Interviewer: The target is the outer membrane chaperone Skp from a Vulcanimicrobiota bacterium: MKRLLILTATLAAMAGCSSQPATVATLDVTRIQANWPKFINYSNQLASDTDAIQRSGASVRQKQQQLDALRRRYVSMQDEVTGDVRNAAAQVANDKHLRLVVTRQFVGYGGIDITPDVEKILRITEKPSPKP

The starting minibinder is: EDFRVVYRDDNILIISFYNPDDDDDLVFVVIEKIDDDHARVTVYFDDDDRSFEFDVYRFEIGDGPIFFIIGYDGRRRLSLENLEVIARYALKQ

Folding the sequences together gives this model.
Amino acid sequence: MKRLLILTATLAAMAGCSSQPATVATLDVTRIQANWPKFINYSNQLASDTDAIQRSGASVRQKQQQLDALRRRYVSMQDEVTGDVRNAAAQVANDKHLRLVVTRQFVGYGGIDITPDVEKILRITEKPSPKP
Amino acid sequence: EDFRVVYRDDNILIISFYNPDDDDDLVFVVIEKIDDDHARVTVYFDDDDRSFEFDVYRFEIGDGPIFFIIGYDGRRRLSLENLEVIARYALKQ
């Protein structure tokens, strides 16, 4: 019955607009990763270093040891970028008085998309999707 | 939804509820505390032999804790309200 006290516009939430319960933030991590120069640069660095090891004259065993060491270093880079995203998402959610953040691509029932606000903090400019 | 505590010790919490959004199917949620800010959650549906796993993280900022759910695969058997309650059980104790 709370819908009855209303400014009339807010009662239209069920009419197909995503005027959903405003208790949950959704975050599209895939979209952030695709457009974030810091993440892309770390990914390219890993790919380049991996290729160099695979093209070297080292033995198969030596290459595996070098790849394992490279991957341990890459985990540190992933921890850094994950922390950056988490800190930005927590700040946005706090500013909007939201206490839960869920990945958007796995949630079909609304929430507030905070991806653009997080991208602004991280200085991410989205590129238009490539044309087929 | 009426969430009921089925089992609790220092490291494991099991809750259950009947999900009105899924034909009142019985849901069991096993919450394993990894540390004070991280829990692993496994969800069992009574009519399904599959389980769904995800992680809940607690991050303290400003107005109080913020919970992050990571790894939830978006299956429609749990609502956002279900997830919020589960997150609060997982880390507010």

Designer: All structures and binding changes here are computed predictions, not laboratory measurements.

Interviewer: The first trial swaps binder Arg76 to Lys, in a loop resting on target Tyr109. Does that make the association less stable?

Designer: No, predicted stability is about the same. Lysine keeps no steady contact, so touching Tyr109 seems dispensable. The starting design remains the template, our running best.

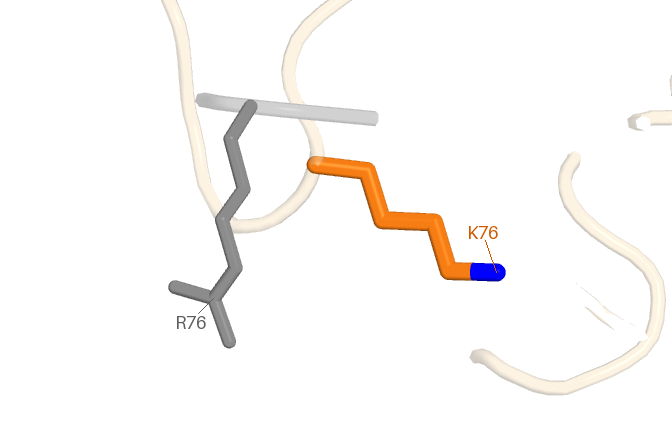
Binder Arg76 to Lys, with the old side chain gray and the new orange; target residues, otherwise blue, are too distant to appear. These views use one predicted model apiece and draw its polar contacts as dashes; the discussion ignores those that don't recur across predictions.

Interviewer: Binder Phe68 sits on a strand against target Arg86, Ala89, Ala90 and Val101. Should I prioritize Phe68 to Arg?

Designer: No, predicted binding falls sharply, and no reliable pose emerges. Arginine's positive charge may be repelled by target Arg86.

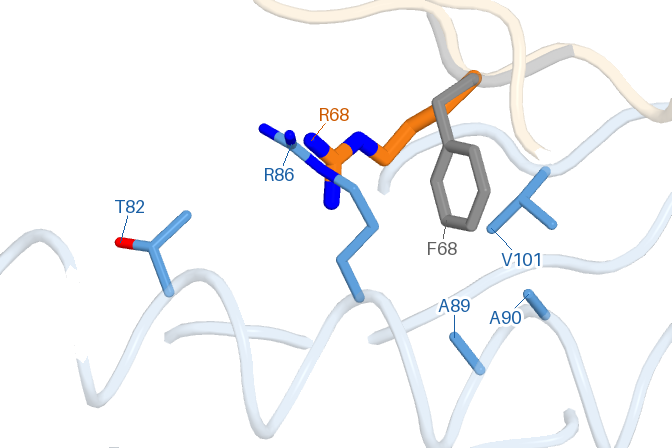
Binder Phe68 to Arg, overlaid on the earlier pose beside target Arg86, Ala90 and Val101.

Interviewer: Binder strand residue Ile66 touches target Ala90, Ala93, Asn94 and Arg99. On the binder's helix, Glu84 hydrogen-bonds to target Thr23 and Arg88 grazes target Arg99. Do Ile66 to Arg, Glu84 to Val and Arg88 to Trp together damage the interface?

Designer: Yes, binding likely suffers badly. The binder cannot be placed with confidence. Burying a charge at position 66 could explain it, but no swap is isolated.

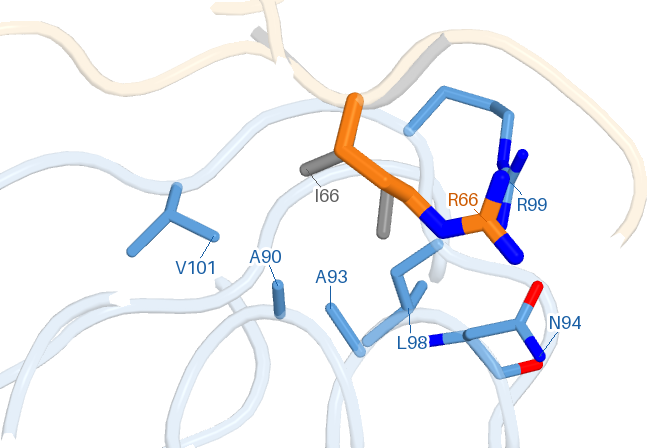
Binder Ile66 to Arg, overlaid on the earlier pose near target Ala90, Ala93 and Asn94.

Interviewer: Binder loop residue Asp73 brushes target Phe106. Does Asp73 to Tyr destabilize the association?

Designer: Yes, the modelled association is less stable. Tyrosine still only brushes Phe106, while the pose shifts and binder Pro65 loses its backbone hydrogen bond to target Arg99. The ring apparently adds no useful packing.

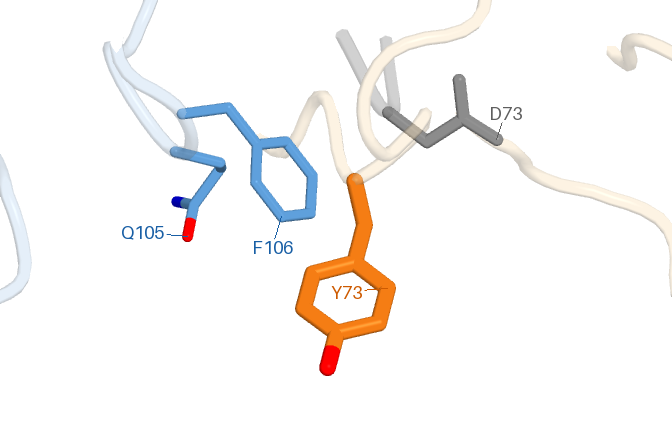
Binder Asp73 to Tyr, with target Gln105 and Phe106.

Interviewer: Should I prioritize binder Phe68 to Glu, replacing the ring that lies against target Arg86, Ala89, Ala90 and Val101?

Designer: There's no particular reason to; predicted binding is essentially unchanged. Glutamate touches target Arg86 and Val101 and hydrogen-bonds to the backbone of Ala90. That bond and a charge complementary to Arg86 may offset the lost ring.

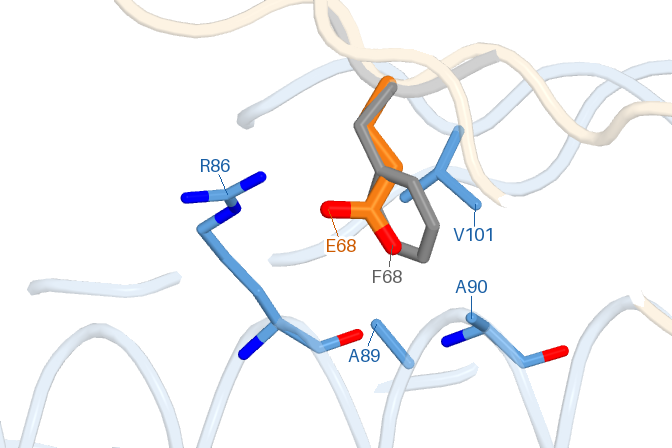
Binder Phe68 to Glu, with target Arg86, Ala90 and Val101.

Interviewer: Binder loop residue Tyr72 lightly touches target Thr103 and Phe106. Does Tyr72 to Val damage the interface?

Designer: No, binding likely holds. Valine skims target Gln105 and Phe106, while binder Phe52, Phe54 and Ile69 settle against Phe106, perhaps compensating.

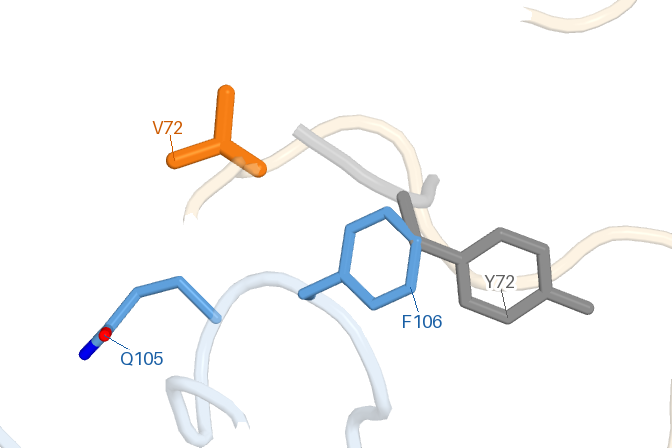
Binder Tyr72 to Val, with target Gln105 and Phe106.

Interviewer: Binder strand residue Gly64 makes a backbone hydrogen bond to target Arg99. Does Gly64 to Arg loosen the association?

Designer: No, computed stability is similar. Arginine finds no lasting partner, and the shifted pose loses contacts with target Arg99 but gains packing on target Phe106 and Leu27, possibly an even trade.

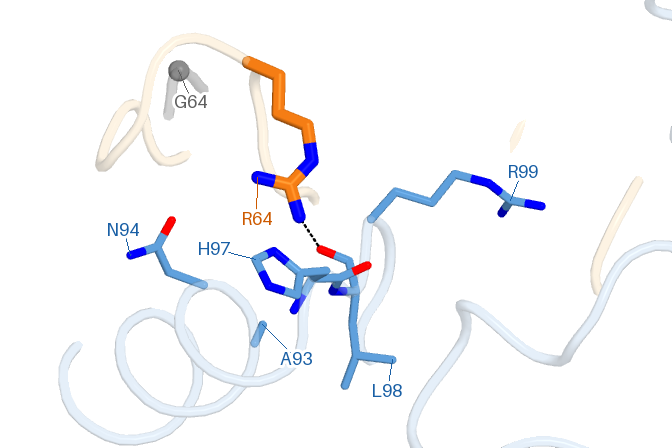
Binder Gly64 to Arg, with target Asn94, His97 and Arg99.

Interviewer: Binder strand residue Phe59 rests on target Asn87 and Ala90. Is Phe59 to Ile worth prioritizing?

Designer: Yes, predicted binding rises, and this becomes the template. Isoleucine meets target Arg86 and Ala90, while binder Phe54 reaches target Phe106 and binder Ile70 reaches target Thr103. A smaller, branched side chain that favors strands may seat the sheet better against the target's helix.

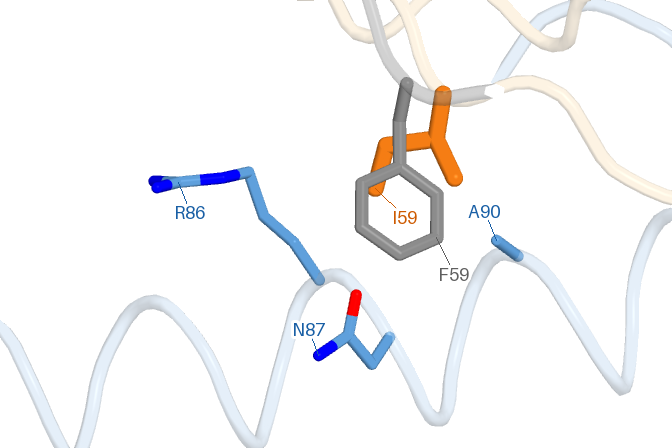
Binder Phe59 to Ile, with target Arg86, Asn87 and Ala90.

Interviewer: Binder helix residue Leu83 contacts target Phe106; binder loop residues Ser79 and Lys92 have no steady partners. Do Ser79 to Pro, Leu83 to His and Lys92 to Glu together harm the interface?

Designer: Yes, binding likely suffers. The pose shifts, though histidine still touches Phe106 and binder Arg77 gains contacts with target Gln105 and Phe106. The contacts don't explain the decline.

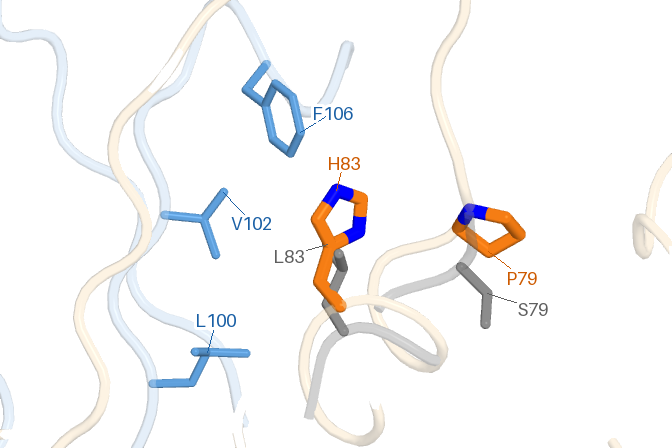
Binder Leu83 to His and Ser79 to Pro, with target Leu100, Val102 and Phe106.

Interviewer: Binder strand residue Ile61 lies against target Ala90, Gln91 and Asn94. Does Ile61 to Phe make the association less stable?

Designer: No, predicted stability hardly changes. The ring keeps those partners. The shifted pose gains a backbone hydrogen bond from binder Asp63 to target Asn94 but loses packing on target Thr103, Phe106 and Val107, which may cancel out.

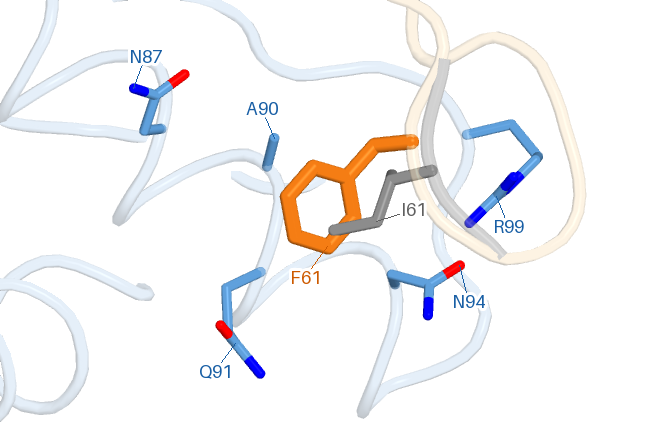
Binder Ile61 to Phe, with target Ala90, Gln91 and Asn94.

Interviewer: Should I prioritize binder Ile61 to Phe, Ile70 to Leu and Leu80 to Ala together? Ile61 touches that same patch, loop residue Ile70 touches target Thr103, and helix residue Leu80 touches target Val24 and Val107.

Designer: Yes, expected binding rises, and all three enter the template. The pose shifts: Phe61 keeps the patch, Leu70 meets target Leu27, and Ala80 meets target Val24 and Gly110. Binder Arg77 also settles on target Phe106 and Gly108. Since Phe61 alone is neutral, the gain probably needs at least one other swap; alanine may let the target's loop approach more closely.

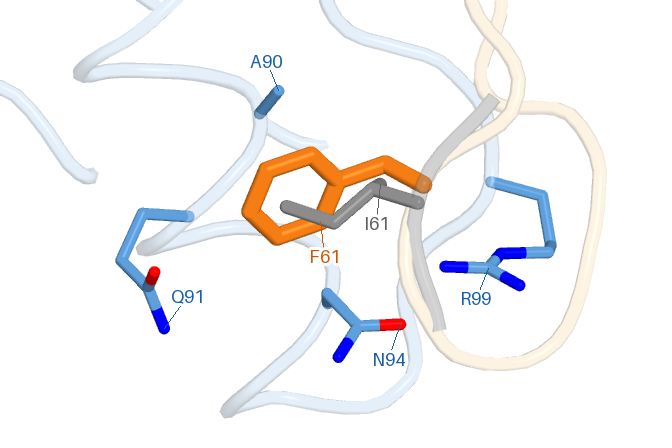
Binder Ile61 to Phe, with target Ala90, Gln91, Asn94 and Arg99.

Interviewer: Binder Ile66 and Phe68 face the target's helix around Ala90, while binder Phe67 pairs its backbone with target Arg99 and Val101. Do Ile66 to Asp, Phe67 to Gln and Phe68 to Ile together damage the interface?

Designer: Yes, binding likely suffers severely, with no dependable pose. Making this hydrophobic strand more polar is a plausible cause, though the swaps can't be separated.

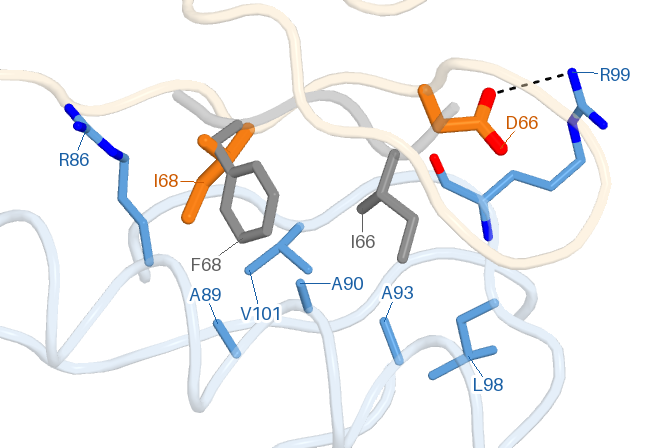
Binder Phe68 to Ile and Ile66 to Asp, overlaid on the earlier pose near target Arg86, Ala90 and Ala93.

Interviewer: Does binder Phe68 to Thr, again facing target Arg86, Ala89, Ala90 and Val101, destabilize the association?

Designer: No, modelled stability is about the same. Threonine keeps only Arg86, but binder Ile59 picks up target Ala90 and binder Leu70 picks up target Arg86. Neighbors apparently cover for the ring.

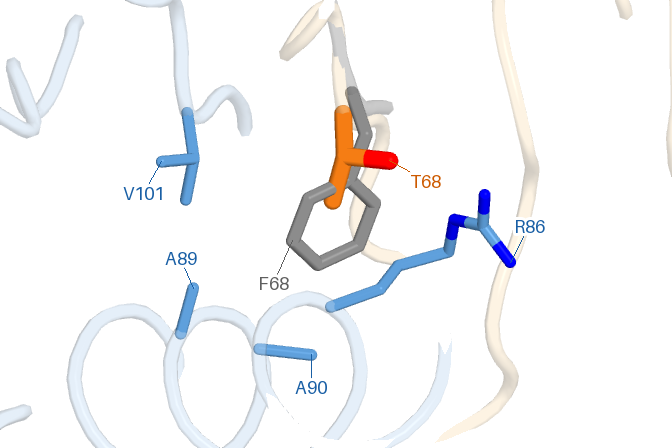
Binder Phe68 to Thr, with target Arg86, Ala90 and Val101.

Interviewer: Binder helix residue Ala87 touches target Leu100. Should I prioritize Ala87 to Arg?

Designer: Yes, predicted binding rises, so the swap joins the template. Arginine also touches Leu100. Its long hydrocarbon stem might cover the leucine better, but no new contact explains the gain.

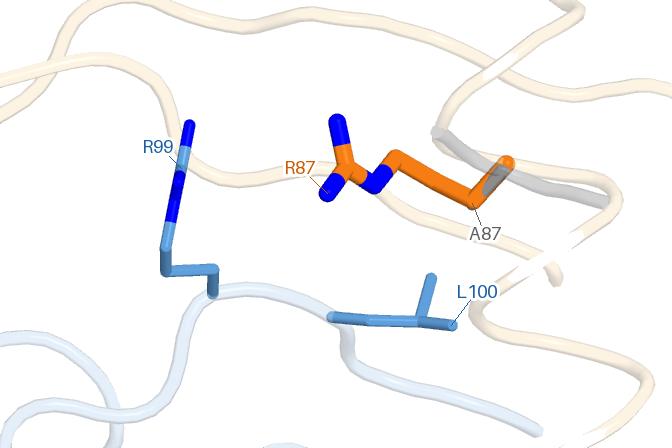
Binder Ala87 to Arg, with target Arg99 and Leu100.

Interviewer: Binder loop residue Leu78 leans on target Phe106 and pairs its backbone with Phe106 and Gly108. Does Leu78 to Gln hurt the interface?

Designer: Yes, binding likely suffers greatly. Glutamine holds no steady contact, binder Arg77 loses target Gln105 and Phe106, and the shifted binder touches target Ala12 and Ala13. Leucine's hydrophobic packing probably keeps those backbone bonds aligned.

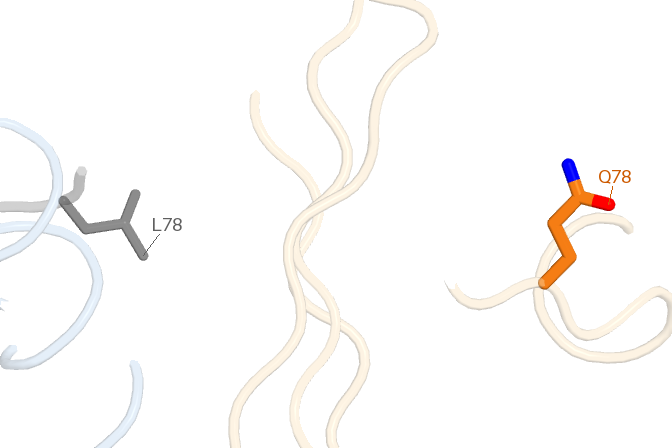
Binder Leu78 to Gln, with no target residue near enough to show.

Interviewer: Binder Tyr72 now rests against target Gln105 and Phe106. Does Tyr72 to Met make the association less stable?

Designer: Yes, it is predicted to be far less stable. Methionine loses both partners, as does binder Arg77, and the pose shifts. A flexible chain may not brace this patch as the ring does.

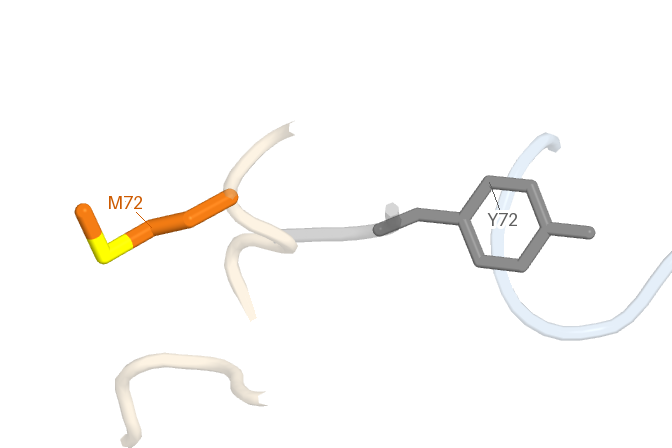
Binder Tyr72 to Met, with no target residue close enough to draw.

Interviewer: Binder strand residue Phe28 has no consistent target contact. Does Phe28 to Thr deserve priority?

Designer: Not particularly; expected binding is about the same. Threonine has no steady contact either, suggesting this position lies outside the interface.

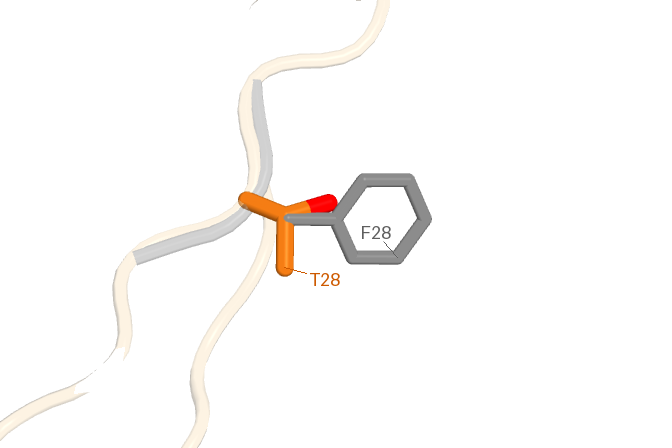
Binder Phe28 to Thr, with no target residue in range.

Interviewer: Can you tell me whether binder Tyr72 to Leu, replacing the ring against target Gln105 and Phe106, damages the interface?

Designer: Yes, binding likely suffers heavily. Leucine keeps Phe106, but the pose shifts, binder Arg77 loses both target residues, and binder Phe67 leaves target Leu100. Valine is tolerated in the starting design, where tyrosine makes only glancing contact, so the ring seems to matter once it packs closely.

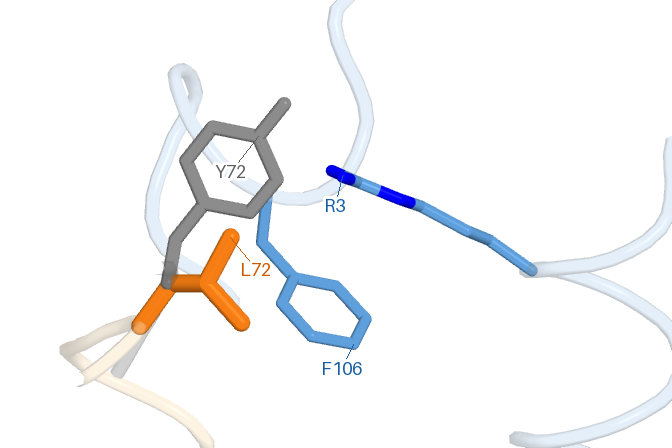
Binder Tyr72 to Leu, with target Arg3 and Phe106.

Interviewer: Which design is best overall?

Designer: The template carrying Phe59 to Ile, Ile61 to Phe, Ile70 to Leu, Leu80 to Ala and Ala87 to Arg. It has a confidently modelled interface and far better predicted binding than the start: EDFRVVYRDDNILIISFYNPDDDDDLVFVVIEKIDDDHARVTVYFDDDDRSFEFDVYRIEFGDGPIFFILGYDGRRRLSAENLEVIRRYALKQ

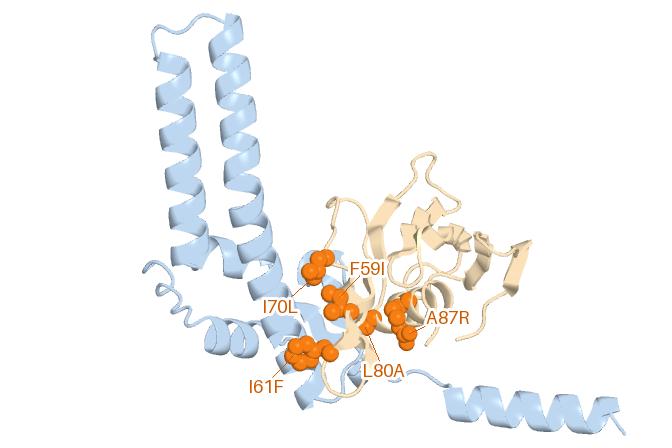
The final complex, with the target pale blue, the binder pale orange and changed side chains as orange spheres.

Interviewer: What does this target want from a binder?

Designer: The predictions favor backbone pairing supported by hydrophobic packing. Binder Phe67 and Ile69 pair along target Arg99 to Thr103, while binder Leu78 and Ala80 pair with target Phe106, Gly108 and Tyr109. Target Phe106 is a hub, surrounded by binder Phe52, Phe54, Ile69, Tyr72, Arg77, Leu78 and Leu83.

Against the target's helix, they favor isoleucine at binder position 59 and hydrophobic side chains at 61 and probably 66, while 68 accepts phenylalanine, glutamate or threonine. Arginine suits binder position 87, and Leu70 and Ala80 are supported only in combination with Phe61.

In the binder, they argue against arginine at 68, glutamine at 78, methionine or leucine in place of a well-packed Tyr72 and, less certainly, a charge at 66.